# Side-chain substitutions in a minibinder against a Streptomyces NUDIX protein

The target was a NUDIX domain-containing protein from Streptomyces, possibly a single domain of the full protein. Its site combined strand residues, neighbouring loops and a helix near the C-terminus.

Target sequence: MQIQPTIAGAVVAHQGKVLLVRRAVPEGSLVWQFPAGKVEPGESPEETAVREALEETGVLVEPLTVIGERLHPVTGLRVVYVGCWWPTGAARAASPREVAEAVWVPFDELPSRIPGGVYEPVWEFLTGPALF

Starting minibinder, 93 residues: NLLKELKRMIFTAKARREAYNIMKAYIETAAKAKKGDPNAKAVLEELAKQLKALLAEVKAADITDDDREEIKDAIYMIQYWVKKTIEIIDANQ

In silico complex, binder last:
Amino acid sequence: MQIQPTIAGAVVAHQGKVLLVRRAVPEGSLVWQFPAGKVEPGESPEETAVREALEETGVLVEPLTVIGERLHPVTGLRVVYVGCWWPTGAARAASPREVAEAVWVPFDELPSRIPGGVYEPVWEFLTGPALF
Amino acid sequence: NLLKELKRMIFTAKARREAYNIMKAYIETAAKAKKGDPNAKAVLEELAKQLKALLAEVKAADITDDDREEIKDAIYMIQYWVKKTIEIIDANQ
Repeated sequence: MQIQPTIAGAVVAHQGKVLLVRRAVPEGSLVWQFPAGKVEPGESPEETAVREALEETGVLVEPLTVIGERLHPVTGLRVVYVGCWWPTGAARAASPREVAEAVWVPFDELPSRIPGGVYEPVWEFLTGPALF
Repeated sequence: NLLKELKRMIFTAKARREAYNIMKAYIETAAKAKKGDPNAKAVLEELAKQLKALLAEVKAADITDDDREEIKDAIYMIQYWVKKTIEIIDANQ
């Protein structure tokens, strides 16, 4: 009886930067990721993204839109990405058993932090229409 | 004083909420534009007018420099996206 969880990730955009966390325990090549966690029973992906951003980084955010979903290329889990605005609070490793570091990363440095590539709809959310 | 600070906080919260609401409307409208909705351009033009008005209010407001720059950056980003989406619509007609 294996039920794979749905994961919700918080894509928190602010002033040309996105919030990333470094995992306390890497999963293969997955070292840096958006704040994320399992969607709990009765919770929407938006609610999960807000909760996980706060729990993992201490940053309170407003959910703006569901960007999209995919099977994560490293973990194989279903991930729903939620675009978020209006961060409040300083980013920190607020859950040190899960998160080693929380940082604001300029968009142009994102590919170097995520060598497997940035999910294209997330990239579009961060940088605007495809013309860009 | 406390009253002045409360007024700054109230304005800031309202301006952030307005920018947030305009961004939500933009996202919805851009999705409709991708599907060929003929009304999308007119809605984007209305959002552009709302952004211009909001920007003027934020520039004139008695708020902190940090809050002003944060909100202005959000407005400038939405303005750019609205402009580019209108250009895409026009190029496809």

On the target, the strands contributed His14, Glu62 to Thr65 and Trp85, the helix contributed Glu124 to Thr127, and loop residues included Gln15, Trp86, Gly128 and Pro129. The binder faced this surface with helices 1 and 3. All structures and binding changes were computed from predicted interfaces, not measured. Each design made one substitution in the incumbent, the best design up to that point.

## 1. p.Ala74Gln

Binder Ala74, on helix 3, rested against target Trp85 and Trp86. Once p.Ala74Gln was introduced, the design was predicted to bind more weakly than the starting sequence, which remained the incumbent.

Gln74 kept both contacts and hydrogen-bonded to Trp85. Elsewhere, binder Tyr20 and Ile71 gained contact with target Glu62 and Trp86, respectively, but Tyr20 left Pro63 and Trp86, and binder Arg16 lost its backbone hydrogen bond with Trp86. The larger side chain probably disturbed the surrounding fit.

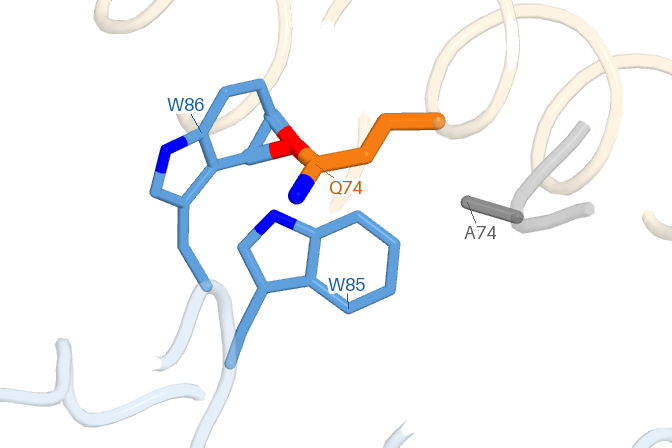
The p.Ala74Gln substitution, with the old side chain in gray, the new one in orange, and target Trp85 and Trp86 in blue. In every panel, a dashed line is a polar contact in that particular model; the text counts only contacts that most of the models share.

## 2. p.Lys34Met

Binder Lys34, on helix 1, formed a salt bridge with target Glu124. The prediction marked p.Lys34Met as strongly affinity-reducing, and it was discarded.

Met34 touched target Leu131 instead, and contacts changed along helix 1, including loss of the Arg16 hydrogen bond. A neutral side chain cannot replace a charge pair, which may have helped position the helix.

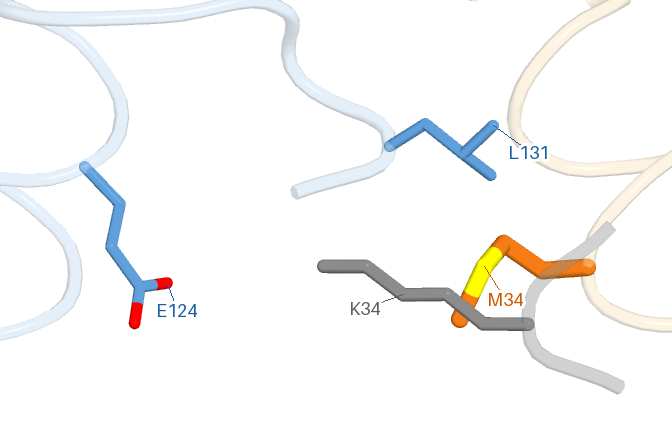
The p.Lys34Met substitution with target Glu124 and Leu131.

## 3. p.Met23Leu

Binder Met23, on helix 1, lay against target Leu64 and Trp85. The computed binding call for p.Met23Leu was a large weakening relative to the incumbent, so methionine stayed.

The binder could not be placed reliably, leaving its new contacts unknown. Leucine is also hydrophobic, which suggested that methionine's flexible, unbranched shape mattered.

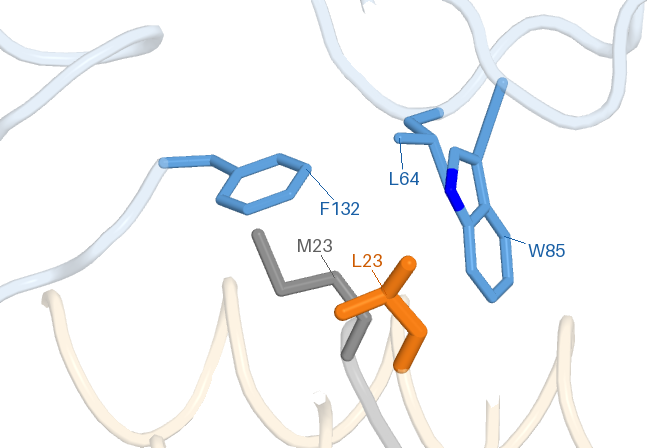
The p.Met23Leu substitution with target Leu64, Trp85 and Phe132.

## 4. p.Tyr20Phe

Binder Tyr20, on helix 1, hydrogen-bonded to the backbone of target Pro63 and contacted Pro63, Leu64 and Trp86. Owing to p.Tyr20Phe, the modelled complex strengthened, and this design became the incumbent.

Phe20 gave up the hydrogen bond but kept the packing and extended it to target Glu62 and Trp85. Without a hydroxyl to satisfy, the ring may have settled more fully onto this largely nonpolar patch.

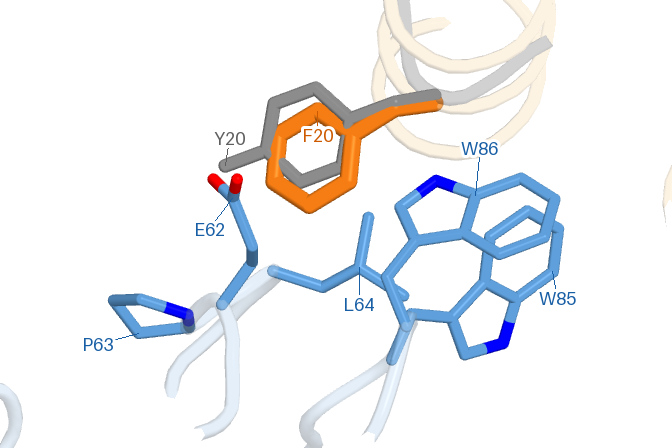
The p.Tyr20Phe substitution with target Glu62, Pro63, Leu64, Trp85 and Trp86.

## 5. p.Glu70Tyr

Binder Glu70, on helix 3, sat against target His14 and Trp86. For p.Glu70Tyr, binding was expected to fall sharply, and the Phe20 incumbent stood.

Tyr70 retained both contacts and added a hydrogen bond to His14, so the contacts did not explain the result. Loss of the negative charge was one possible cause.

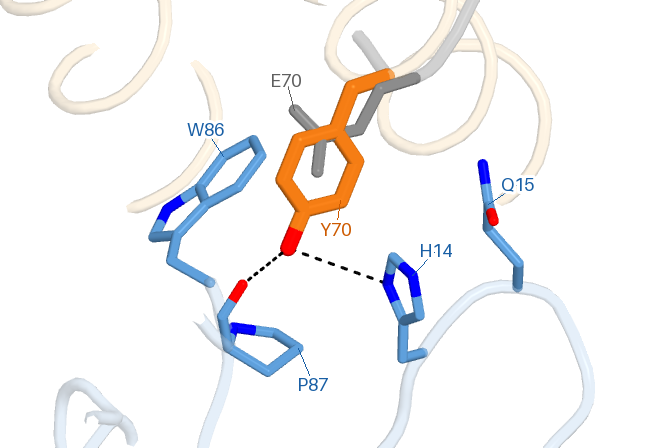
The p.Glu70Tyr substitution with target His14, Gln15, Trp86 and Pro87.

## 6. p.Ile27Asn

Binder Ile27, on helix 1, contacted target Thr65 in the incumbent. With p.Ile27Asn in place, the design became a much weaker binder in the prediction and was dropped.

No dependable arrangement of the complex emerged. A polar amide is costly to shield from water, so asparagine was probably a poor replacement for hydrophobic packing against the strand.

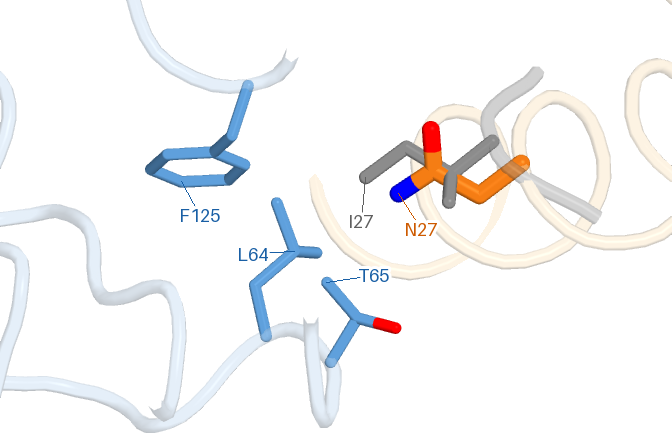
The p.Ile27Asn substitution with target Leu64, Thr65 and Phe125.

## 7. p.Glu70Ala

Alanine replaced binder Glu70, shortening the side chain that met target His14 and Trp86. The computed annotation for p.Glu70Ala was strongly affinity-reducing, and glutamate was retained.

Ala70 only grazed target Gln15 and Trp86. Reduced packing may have contributed, but tyrosine had kept that packing and also fared badly, which pointed to the missing carboxylate.

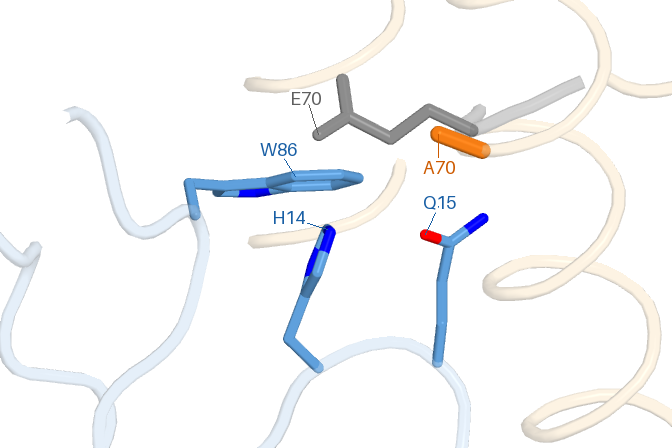
The p.Glu70Ala substitution with target His14, Gln15 and Trp86.

## 8. p.Glu70His

Histidine put an imidazole ring where binder Glu70 had contacted target His14 and Trp86. Predicted binding for p.Glu70His was greatly weakened relative to the incumbent, which was kept.

His70 made only marginal contact with target Gln15 and Trp86. Three dissimilar replacements had now fared alike, suggesting a preference for glutamate's charge or shape, although no salt bridge was seen here.

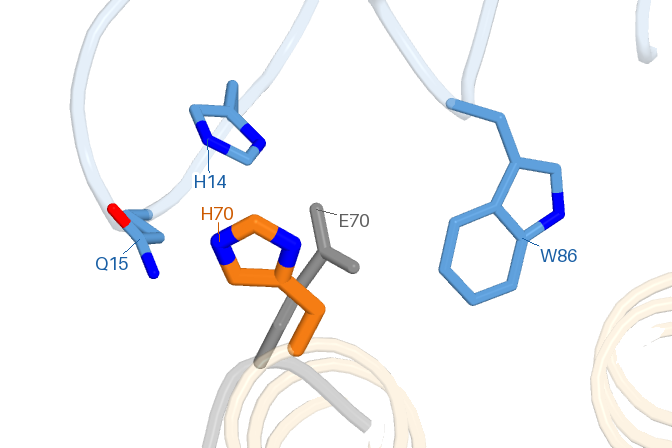
The p.Glu70His substitution with target His14, Gln15 and Trp86.

## 9. p.Glu69Asn

Binder Glu69, on helix 3, only brushed target Gln15. After p.Glu69Asn, the modelled complex stayed about as strong as before, and the substitution was not carried forward.

Asn69 was equally peripheral. Unlike its neighbour at position 70, this glutamate appeared to contribute little to the interface.

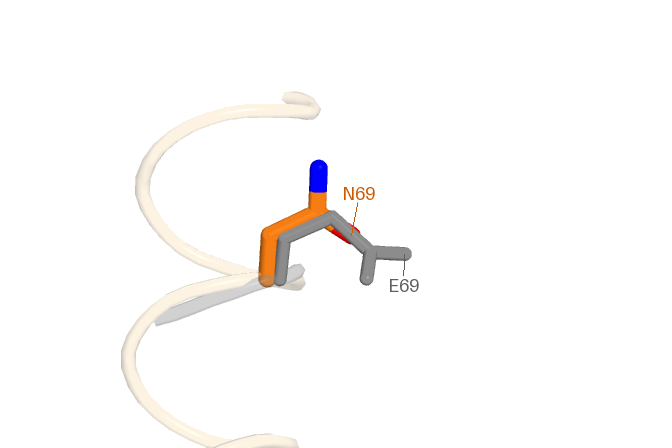
The p.Glu69Asn substitution, with no target residue near enough to be drawn.

## 10. p.Ile71Met

Binder Ile71, on helix 3, made glancing contact with target Trp86. For p.Ile71Met, the model expected binding to fall steeply, so isoleucine stayed.

Met71 packed more fully against Trp86, a gain that did not account for the outcome. Isoleucine may instead have supported the packing of the binder's own helices.

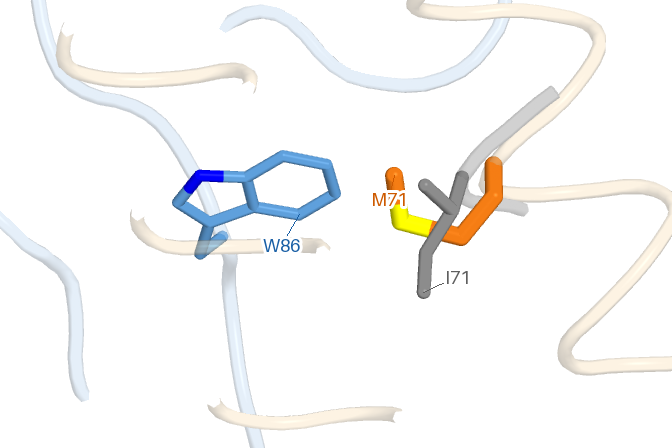
The p.Ile71Met substitution with target Trp86.

## 11. p.Arg16Leu

Binder Arg16, on helix 1, lay against target Trp86 and shared a backbone hydrogen bond with it. Once p.Arg16Leu was introduced, predicted binding became far weaker, and the incumbent was unchanged.

The binder's position on the target was too uncertain to assign contacts. Leucine lacks arginine's reach and polar tip, either of which may have been needed beside this loop.

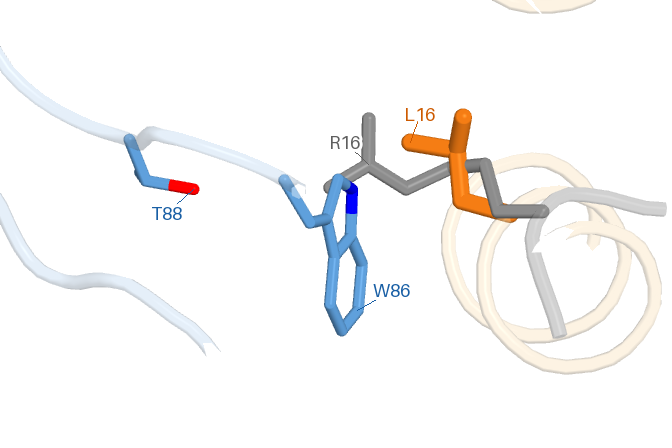
The p.Arg16Leu substitution with target Trp86 and Thr88.

## 12. p.Trp81Arg

Binder Trp81, on helix 3, covered target Leu126, Thr127, Gly128 and Pro129, where the helix gave way to a loop. The prediction classed p.Trp81Arg as affinity-enhancing, and it joined Phe20 in a new incumbent.

Arg81 still contacted Gly128 and Pro129 and formed hydrogen bonds to the backbone of target Phe125 and Leu126. Carbonyl groups at a helix's C-terminal end often lack partners, so a positively charged donor probably suited this spot better than a bulky ring.

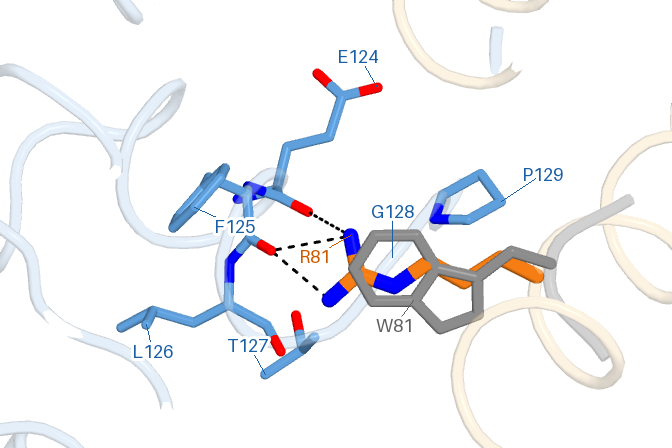
The p.Trp81Arg substitution with target residues Glu124 through Pro129.

## 13. p.Ala74Val

Valine added branching at binder Ala74, whose methyl group met target Trp85 and Trp86. The computed call for p.Ala74Val was much weaker binding than the incumbent's, and alanine was kept.

Val74 still touched both tryptophans, but hydrogen bonds were lost between binder Arg16 and target Trp86 and between binder Asp73 and target Gln15. Even modest extra bulk seemed to disrupt neighbouring interactions.

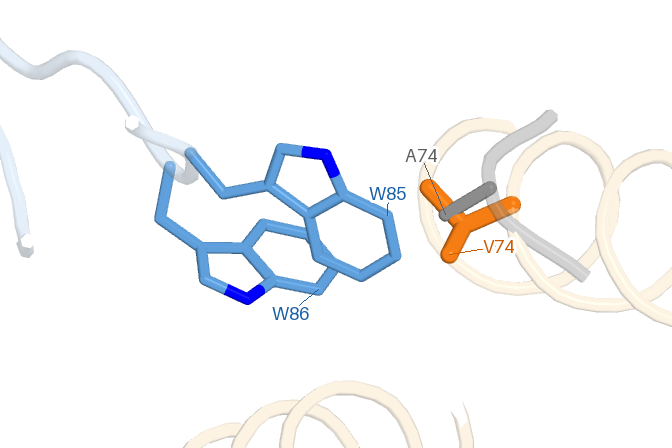
The p.Ala74Val substitution with target Trp85 and Trp86.

## 14. p.Ala74Trp

Tryptophan placed a large aromatic ring where binder Ala74 had faced target Trp85 and Trp86. Owing to p.Ala74Trp, the predicted complex weakened greatly, and the design was set aside.

Trp74 additionally reached target His14, and binder Arg81 gained a hydrogen bond to the backbone of target Gly128. However, binder Glu70 lost His14, and the Arg16 hydrogen bond disappeared, as it had with glutamine and valine. The site apparently had room for only a small residue.

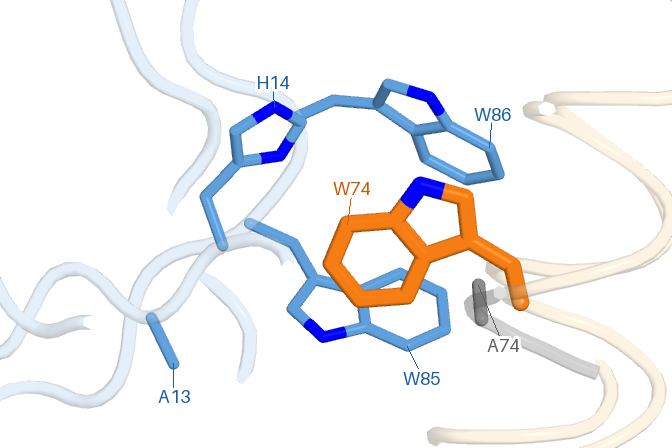
The p.Ala74Trp substitution with target Ala13, His14, Trp85 and Trp86.

## 15. p.Met23Trp

Tryptophan replaced binder Met23 at its contact with target Leu64 and Trp85. For p.Met23Trp, binding was expected to fall far below that of the incumbent, which stood.

As with leucine, the prediction gave no trustworthy placement. Neither a branched side chain nor a rigid ring seemed able to reproduce methionine's fit.

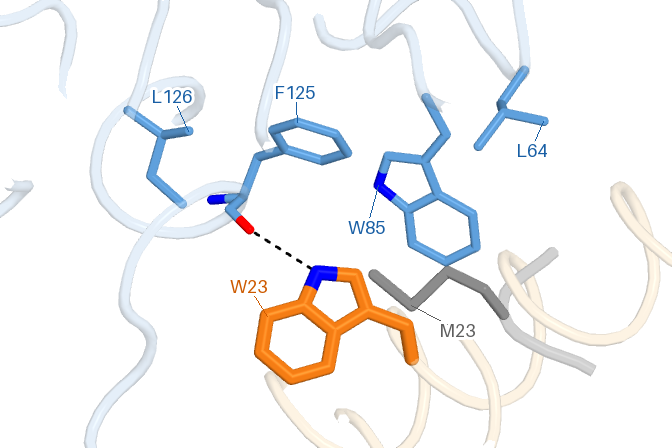
The p.Met23Trp substitution with target Leu64, Trp85, Phe125 and Leu126.

## 16. p.Phe20Val

Binder Phe20 spanned target Glu62, Pro63, Leu64, Trp85 and Trp86. With p.Phe20Val introduced, the design was predicted to be a much weaker binder, so phenylalanine stayed.

Val20 reached only the tryptophans, and the binder shifted on the target. New contacts formed through binder Ala19, Met23 and Glu70, while the Arg16 and Asp73 hydrogen bonds and Glu70's contact with target His14 were lost. Valine was probably too small to bridge the patch as an aromatic ring had.

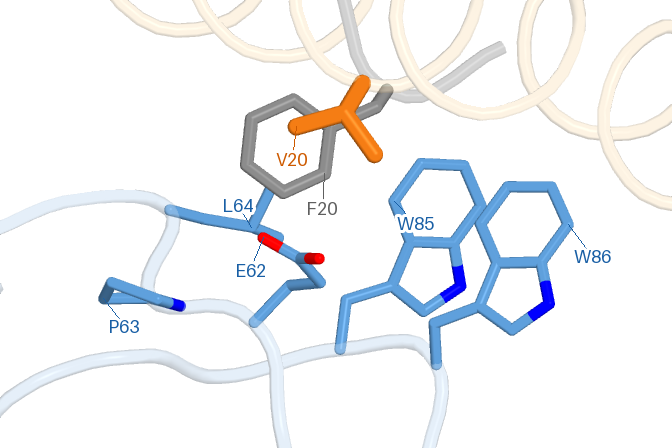
The p.Phe20Val substitution with target Glu62, Pro63, Leu64, Trp85 and Trp86.

## The resulting design and the target's preferences

The best design overall was p.Tyr20Phe + p.Trp81Arg, which was predicted to bind far better than the starting minibinder.

Final sequence: NLLKELKRMIFTAKARREAFNIMKAYIETAAKAKKGDPNAKAVLEELAKQLKALLAEVKAADITDDDREEIKDAIYMIQYRVKKTIEIIDANQ

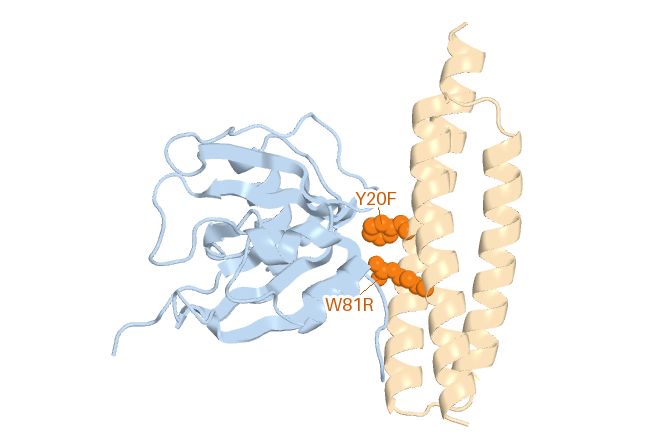
The whole final complex, with the target in pale blue, the binder in pale orange, and the substituted Phe20 and Arg81 side chains as orange spheres.

The predictions favored a closely fitted hydrophobic centre over target Leu64, Thr65, Trp85 and Trp86. On the binder, this meant a phenyl ring at position 20, flexible methionine at 23, nonpolar isoleucine at 27 and small alanine at 74. Binder Met77 and Ile78 also contacted Trp85 but were not varied.

Around that centre, they favored charged binder residues: Arg16 beside target Trp86, Lys34 paired with Glu124, Glu70 against His14 and Trp86, and Arg81 donating hydrogen bonds to the end of the target helix. Binder Ile71 was preferred to methionine despite little direct contact, whereas position 69 tolerated asparagine.

The predictions argued against enlarging position 74, removing the ring at 20, reshaping 23, making 27 polar, or replacing the charged residues at 16, 34 and 70. They also gave no reason to pursue added contacts for their own sake, since new hydrogen bonds or packing at 70, 71 and 74 accompanied weaker predicted binding.